The starting design was a 92-residue helical minibinder, modelled against an HTH arsR-type domain-containing protein from Bacteroidota.

Target sequence: MRKTKVTFDNEKLHVSCELMRALAHPLRLKILEFIDMNDCIHVNKIYNTLNLEQSITSQHLRILRLAGVVEANRDGKYIHYTINYDIVEKAKRAVNRFLGK

Starting binder sequence: SFRRRVRRLRRRLRRFLRRYYPDEEELRRLIDEAPDERLADAAIEALLRLVAKFGFQGDNPAAMREYNRLSEETVDLKLASMSAEEIRALFQ

Here is the predicted structure of the unmutated complex.
Amino acid sequence: MRKTKVTFDNEKLHVSCELMRALAHPLRLKILEFIDMNDCIHVNKIYNTLNLEQSITSQHLRILRLAGVVEANRDGKYIHYTINYDIVEKAKRAVNRFLGK
Amino acid sequence: SFRRRVRRLRRRLRRFLRRYYPDEEELRRLIDEAPDERLADAAIEALLRLVAKFGFQGDNPAAMREYNRLSEETVDLKLASMSAEEIRALFQ
């Protein structure tokens, strides 16, 4: 019975599409680069340094978080973000291929 | 529906470039001249060139909101144009 192969392929495709939607966005890639360079960072430093509107930045971070690309951690009254490198490393080549890089 | 989505995206890209980047004639030609089946690829290139040239120093929040919408629409159109095998191949 080959049910496992078919089920696995369908689940992987959905996850791959959602991951591509999250990562194949020029501004979201720049946000990820900035978080990567700073190891762990507040949302206000992200939008202030990148000269982005706060609401736009928060939308991008929510999309990245829901896709599992970043984690949000409360540190007192601030929220800071870290990257899930296992997911990003697996997706990096695929995203570059999709964007024609 | 694909043809309608392409026509909508091309129209929005043209309006966006005319309003916020009027001096970027090469990008406008890239969008105008792309055949329907290549519009998403042309849009990706245009959007990447804009970030490379101007950075996030978009001086206008309305421009950045429209950039975001166009980026989302472009990625959705490209994914919709790809088969399951083509998407899987990206990850191999």

The binder's fourth helix ran across target Arg21, His25 and His60, forming salt bridges with target Arg21, Arg28 and Glu53. Its fifth helix lay on a largely hydrophobic target surface that included Leu13, Met20, Ala94 and Phe98, while the third helix and the following loop reached target Pro26, Leu27 and Leu99. All structures and changes in binding described here were computed, and none was measured experimentally.

## Step 1: Phe91Ser

Binder Phe91, in the fifth helix, rested against target Ser16, Met20, Ala91 and Ala94. With serine there, predicted affinity fell. Ser91 hydrogen-bonded to the backbone of target Leu13 and Val15, which apparently could not make up for the lost aromatic packing. Fourth-helix contacts with target His25 and Ile56 also disappeared.

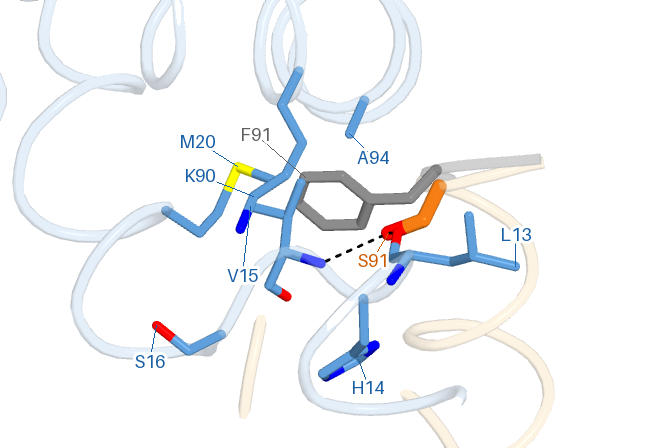
Phe91Ser near target Leu13, Ser16, Met20 and Ala94, with the old side chain gray, the new one orange and target residues blue. These views use one predicted model apiece and draw its polar contacts as dashes; the discussion ignores those that don't recur across predictions.

## Step 2: Gly58Glu + Lys78Arg

Binder loop residue Gly58 grazed target Asn51, and Lys78, in the fourth helix, lay against target Phe98 and hydrogen-bonded to its backbone. The pair lowered predicted affinity sharply. Glu58 now met Asn51, while Arg78 kept the packing but lost the hydrogen bond. That loss may have mattered, although neither substitution was tried alone.

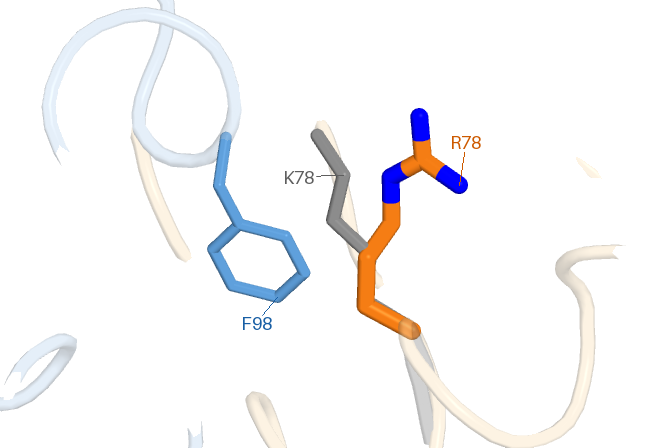
Lys78Arg beside target Phe98.

## Step 3: Leu90Lys

In the fifth helix, binder Leu90 nestled among target Ala94, Arg97 and Phe98, with a backbone hydrogen bond to Arg97. Predicted affinity fell steeply with lysine, and the binder could no longer be placed reliably. A positive charge was probably ill suited to a nonpolar site bordered by arginine.

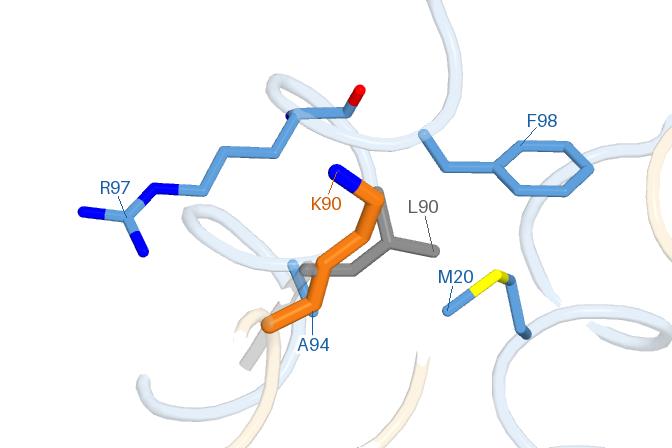
Leu90Lys among target Met20, Ala94, Arg97 and Phe98.

## Step 4: Arg88Glu

Binder Arg88, also in the fifth helix, only brushed target Asp9. Reversing its charge left predicted affinity essentially unchanged, and the substitution was not kept. Glu88 made no lasting contact, suggesting a peripheral position. Binder Arg65 and Asn68 lost their respective contacts with target Ile56 and His25 at no evident cost.

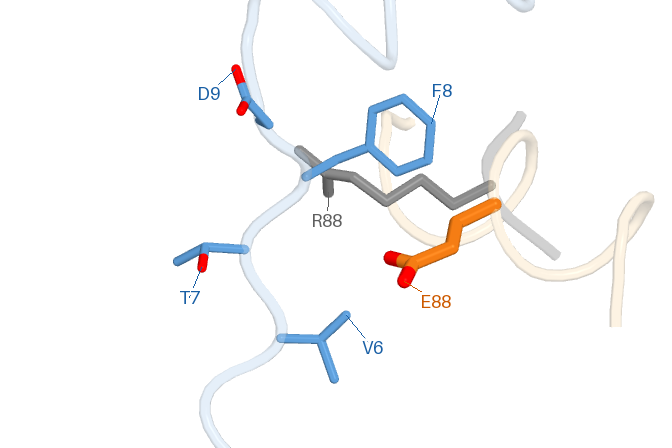
Arg88Glu near target Val6, Thr7, Phe8 and Asp9.

## Step 5: Ala89Gly + Leu90Lys

Binder Ala89 and Leu90 both made backbone hydrogen bonds to target Arg97, and the leucine also touched target Ala94 and Phe98. A large fall in predicted affinity followed, with no dependable binding mode. Glycine may have loosened the helix, but Leu90Lys alone had been enough for such a fall.

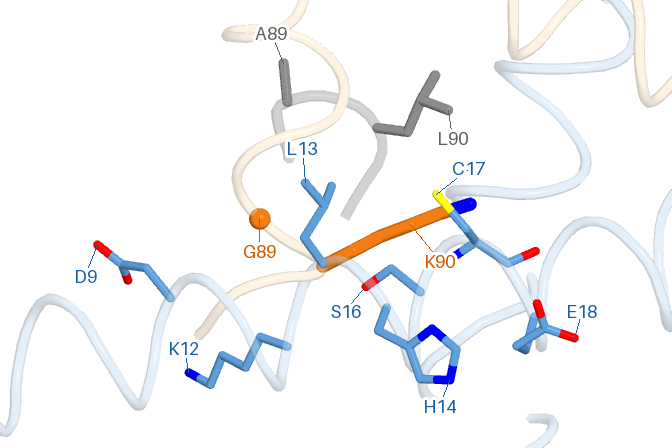
Ala89Gly + Leu90Lys laid onto the earlier design's pose, with target Asp9, Leu13, Ser16 and Cys17.

## Step 6: Met64Gln + Asn68Ser

In the fourth helix, binder Met64 lightly touched target Leu27 and Ile56, while Asn68 packed against and hydrogen-bonded to target His25 and His60. Predicted affinity rose, and this variant replaced the starting design as the parent sequence.

Gln64 hydrogen-bonded to the backbone of target Asn51 and Glu53 and lay against target Leu52 and Ile56. The smaller Ser68 preserved both histidine hydrogen bonds without the packing. An amide can satisfy the exposed backbone of a loop, which may explain the gain, but the two contributions were not separated.

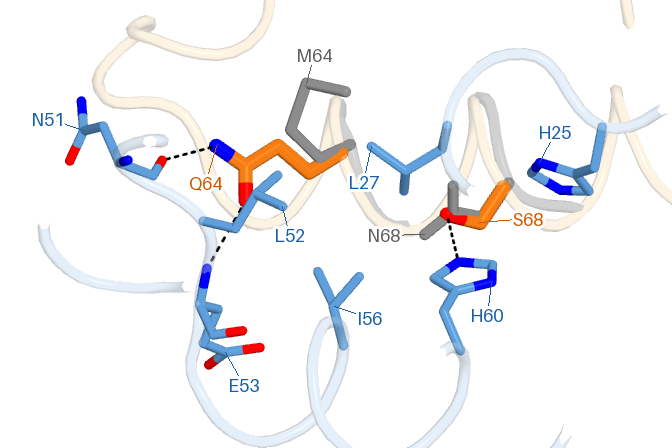
Met64Gln + Asn68Ser with target His25, Asn51, Leu52, Glu53, Ile56 and His60.

## Step 7: Leu90Val + Phe91Arg

Together, binder Leu90 and Phe91 covered target Ser16, Met20, Ala94, Arg97 and Phe98. Replacing both sent predicted affinity far below that of the new parent sequence. The binder adopted a different pose, with Val90 against target Leu13 and His14 and Arg91 lacking a stable partner. The original hydrophobic pair had probably held this end in place.

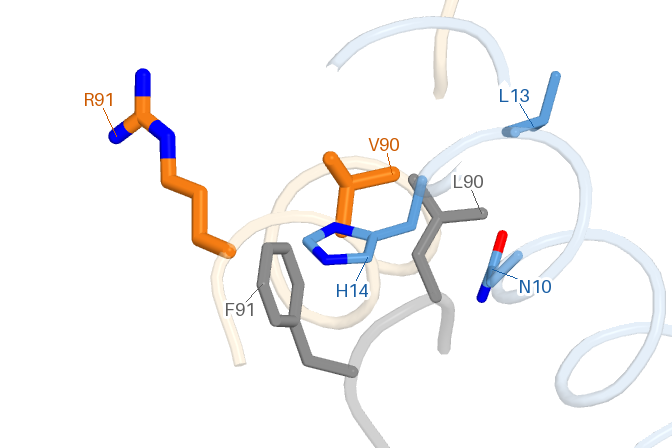
Leu90Val + Phe91Arg near target Asn10, Leu13 and His14, with the old binder laid onto the new pose.

## Step 8: Arg88Glu

In this parent sequence, binder Arg88 had no persistent target contact. Glutamate made no appreciable difference to predicted affinity and was not retained. It too found no partner. Elsewhere, binder Gln92 gained a backbone hydrogen bond to target Arg93, and binder Val51 lost its packing against target Lys30.

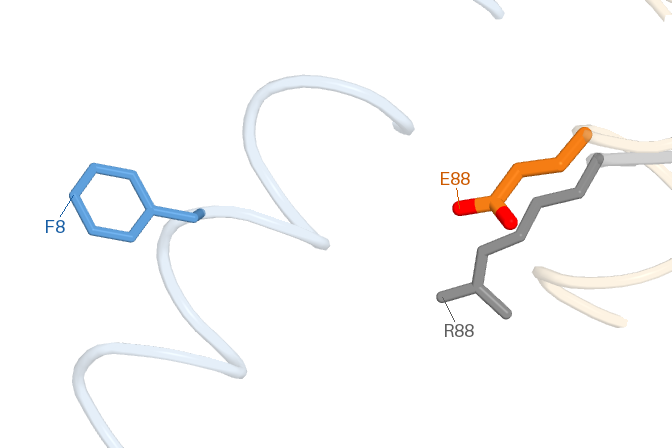
Arg88Glu near target Phe8.

## Step 9: Tyr67Phe

Binder Tyr67, in the fourth helix, leaned on target Pro26. Predicted affinity held steady without the hydroxyl group, and the parent sequence stood. Phe67 made the same contact, so the ring seemed sufficient for packing against proline.

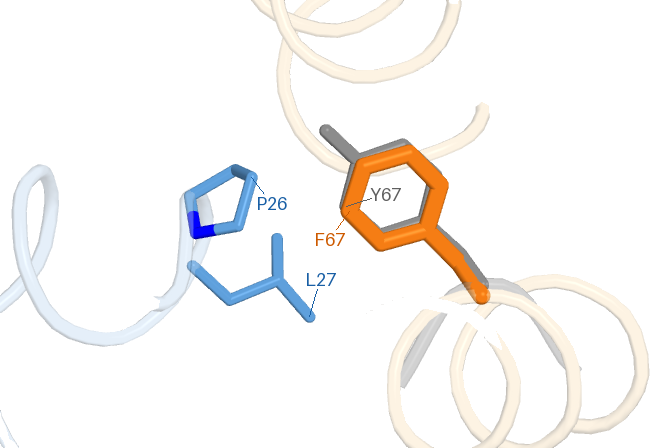
Tyr67Phe beside target Pro26 and Leu27.

## Step 10: Tyr67Phe + Arg88Glu

This step changed both binder Tyr67, which touched target Pro26, and the unengaged Arg88. Predicted affinity stayed level, and neither substitution was carried forward. Phe67 additionally reached target Leu27, and binder Gln92 again bonded to target Arg93, but these contacts apparently added little.

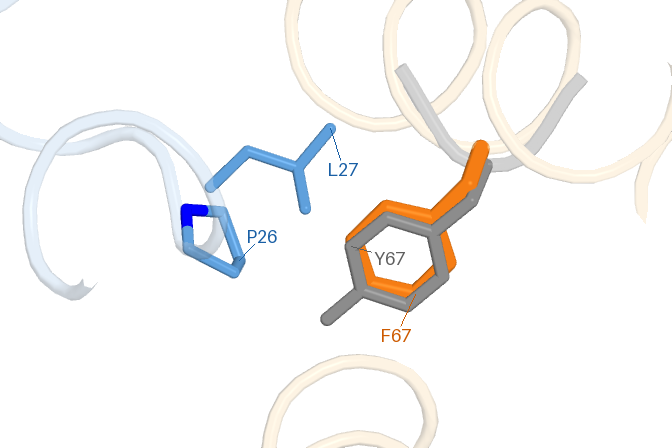
Tyr67Phe with target Pro26 and Leu27.

## Step 11: Ser68Tyr + Leu90Trp

Binder Ser68 hydrogen-bonded to target His25 and His60, and Leu90 sat against target Ala94, Arg97 and Phe98. Enlarging both caused predicted affinity to fall heavily, and no trustworthy pose emerged. Crowding at either site was a plausible cause.

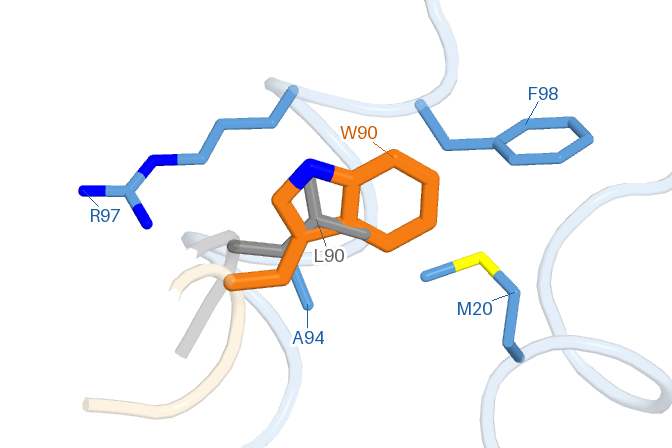
Leu90Trp among target Met20, Ala94, Arg97 and Phe98.

## Step 12: Phe91Val

The ring of binder Phe91 spanned target Ser16, Met20 and Ala94. With valine, predicted affinity fell a long way. Val91 scarcely reached Ala94, and binder Val51 lost contact with target Lys30. The site seemed to require reach as well as hydrophobicity, though the contacts did not explain why valine cost more than serine had in the earlier parent sequence.

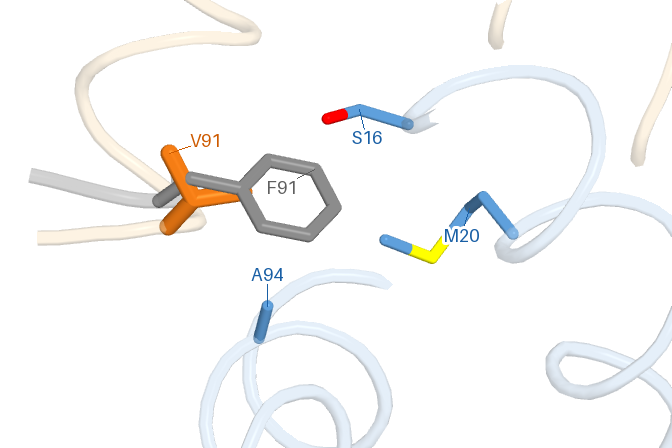
Phe91Val with target Ser16, Met20 and Ala94.

## Step 13: Phe56Glu

Binder Phe56, in the loop after the third helix, lay against target Leu27, Lys30 and Leu52. Glutamate raised predicted affinity and entered the parent sequence.

Glu56 itself made no consistent target contact. However, binder Val51 gained packing against target Pro26 and Leu27 and a backbone hydrogen bond to Lys30. The benefit was therefore probably indirect: exchanging a bulky ring for a side chain comfortable in water may have let the third helix settle against the target.

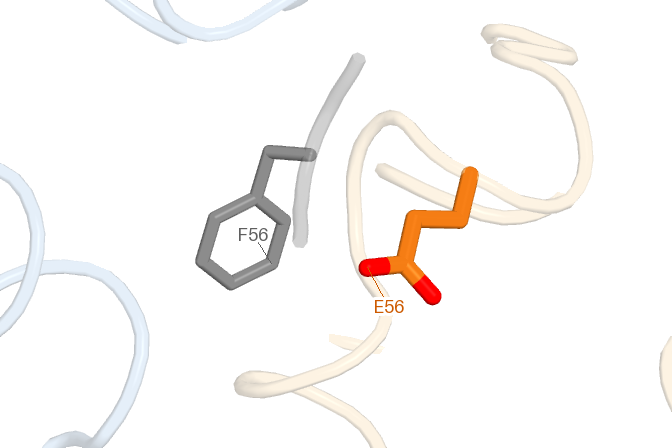
Phe56Glu with the old binder laid onto the new pose and no target residue near enough to draw.

## Step 14: Leu48Phe

Binder Leu48, in the third helix, contacted target Pro26 and Lys101. Predicted affinity was much the same with phenylalanine, so leucine stayed. The ring kept both contacts and added target Leu29 and Leu99, suggesting that the site had room for extra bulk without rewarding it.

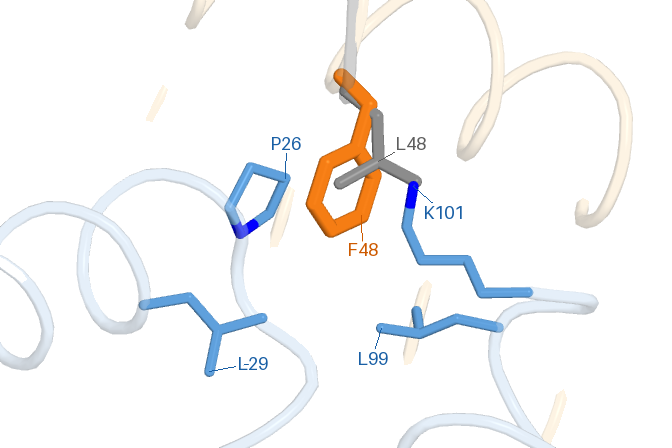
Leu48Phe among target Pro26, Leu29, Leu99 and Lys101.

## Step 15: Asp76Tyr + Met82Ala

Binder Asp76, in the fourth helix, formed a salt bridge with target Arg21, and Met82, in the next loop, rested on target Phe98. The result was a severe fall in predicted affinity, with the binder's placement left uncertain. Removing the charge, shortening the hydrophobic side chain, or both could have been responsible.

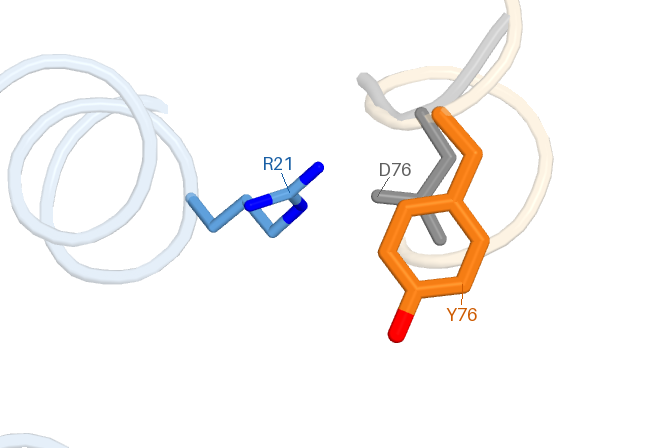
Asp76Tyr beside target Arg21, with the variant laid onto the earlier design's pose.

## Step 16: Gln64Ile + Asp76Glu

Binder Gln64 bonded to the backbone of target Asn51 and Glu53, and Asp76 paired with target Arg21. Predicted affinity hardly moved, and the parent sequence was retained. Glu76 preserved the salt bridge, whereas Ile64 only skimmed target Leu27 and Leu52. Binder Arg65 gained a salt bridge to target Glu53, and binder Val75 lost contact with Arg21. Either the glutamine's hydrogen bonds were dispensable or other changes offset their loss.

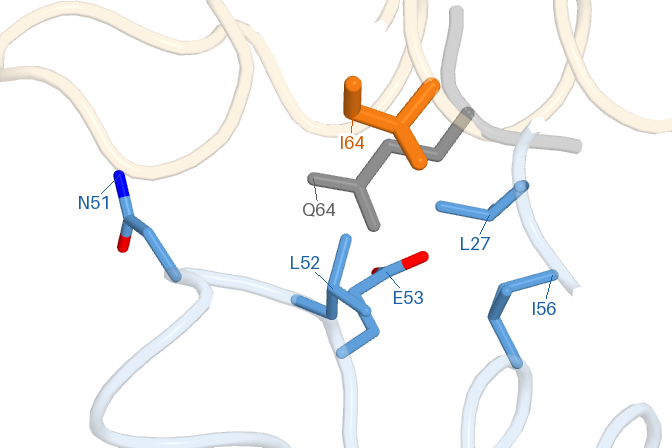
Gln64Ile near target Leu27, Asn51, Leu52, Glu53 and Ile56.

## Step 17: Arg88Trp + Ala89Asp

Binder Arg88 made glancing contact with target Asp9 and Leu13, as Ala89 did with target Arg97. No clear change in predicted affinity resulted, and the pair was not kept. Trp88 lay on Leu13 and Asp89 made a backbone hydrogen bond to Arg97, consistent with a tolerant rim where added contacts counted for little.

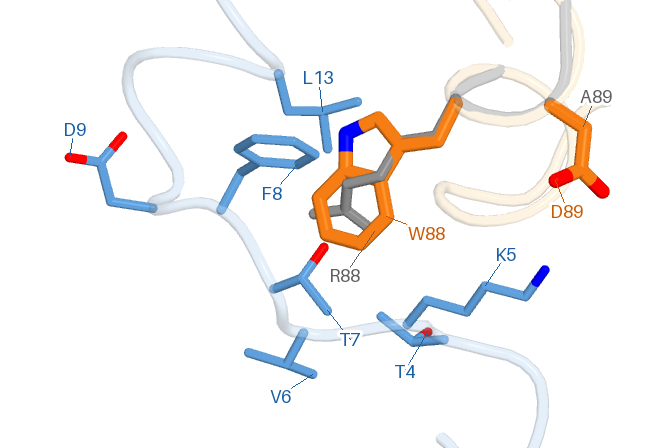
Arg88Trp + Ala89Asp near target Thr7, Phe8, Asp9 and Leu13.

## The final design and the target's preferences

The best design carried Phe56Glu + Met64Gln + Asn68Ser. Its interface was modelled with confidence, and its predicted affinity was far above that of the starting design.

Final binder sequence: SFRRRVRRLRRRLRRFLRRYYPDEEELRRLIDEAPDERLADAAIEALLRLVAKFGEQGDNPAAQREYSRLSEETVDLKLASMSAEEIRALFQ

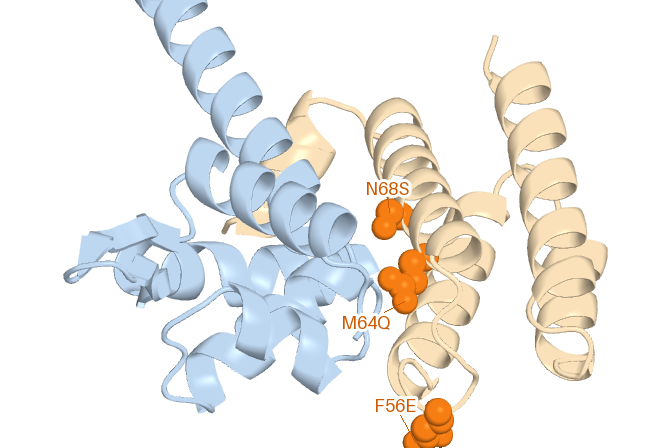
The final complex, with the target pale blue, the binder pale orange and the side chains of Phe56Glu + Met64Gln + Asn68Ser as orange spheres.

The predictions favored a hydrophobic anchor on the target surface around Met20, Ala94 and Phe98, with leucine at binder position 90 and a large aromatic side chain at 91. Along the fourth helix, they favored an acid at 76 facing target Arg21, a small polar residue at 68 beside target His25 and His60, and Lys78 and Met82 against target Phe98, although all of these preferences were inferred from paired substitutions. Glutamine at 64 suited the target loop from Asn51 to Glu53 without appearing essential. At 56, glutamate was preferred to phenylalanine, probably because binder Val51 could then engage target Pro26, Leu27 and Lys30.

Binder positions 48, 67 and 88 tolerated the substitutions tried, as did 89 with aspartate, but extra contacts there brought no predicted gain. The predictions argued most directly against placing lysine at 90 or shrinking the side chain at 91, and more tentatively against bulky rings at 68 and 90, arginine at 78, or loss of the acid at 76.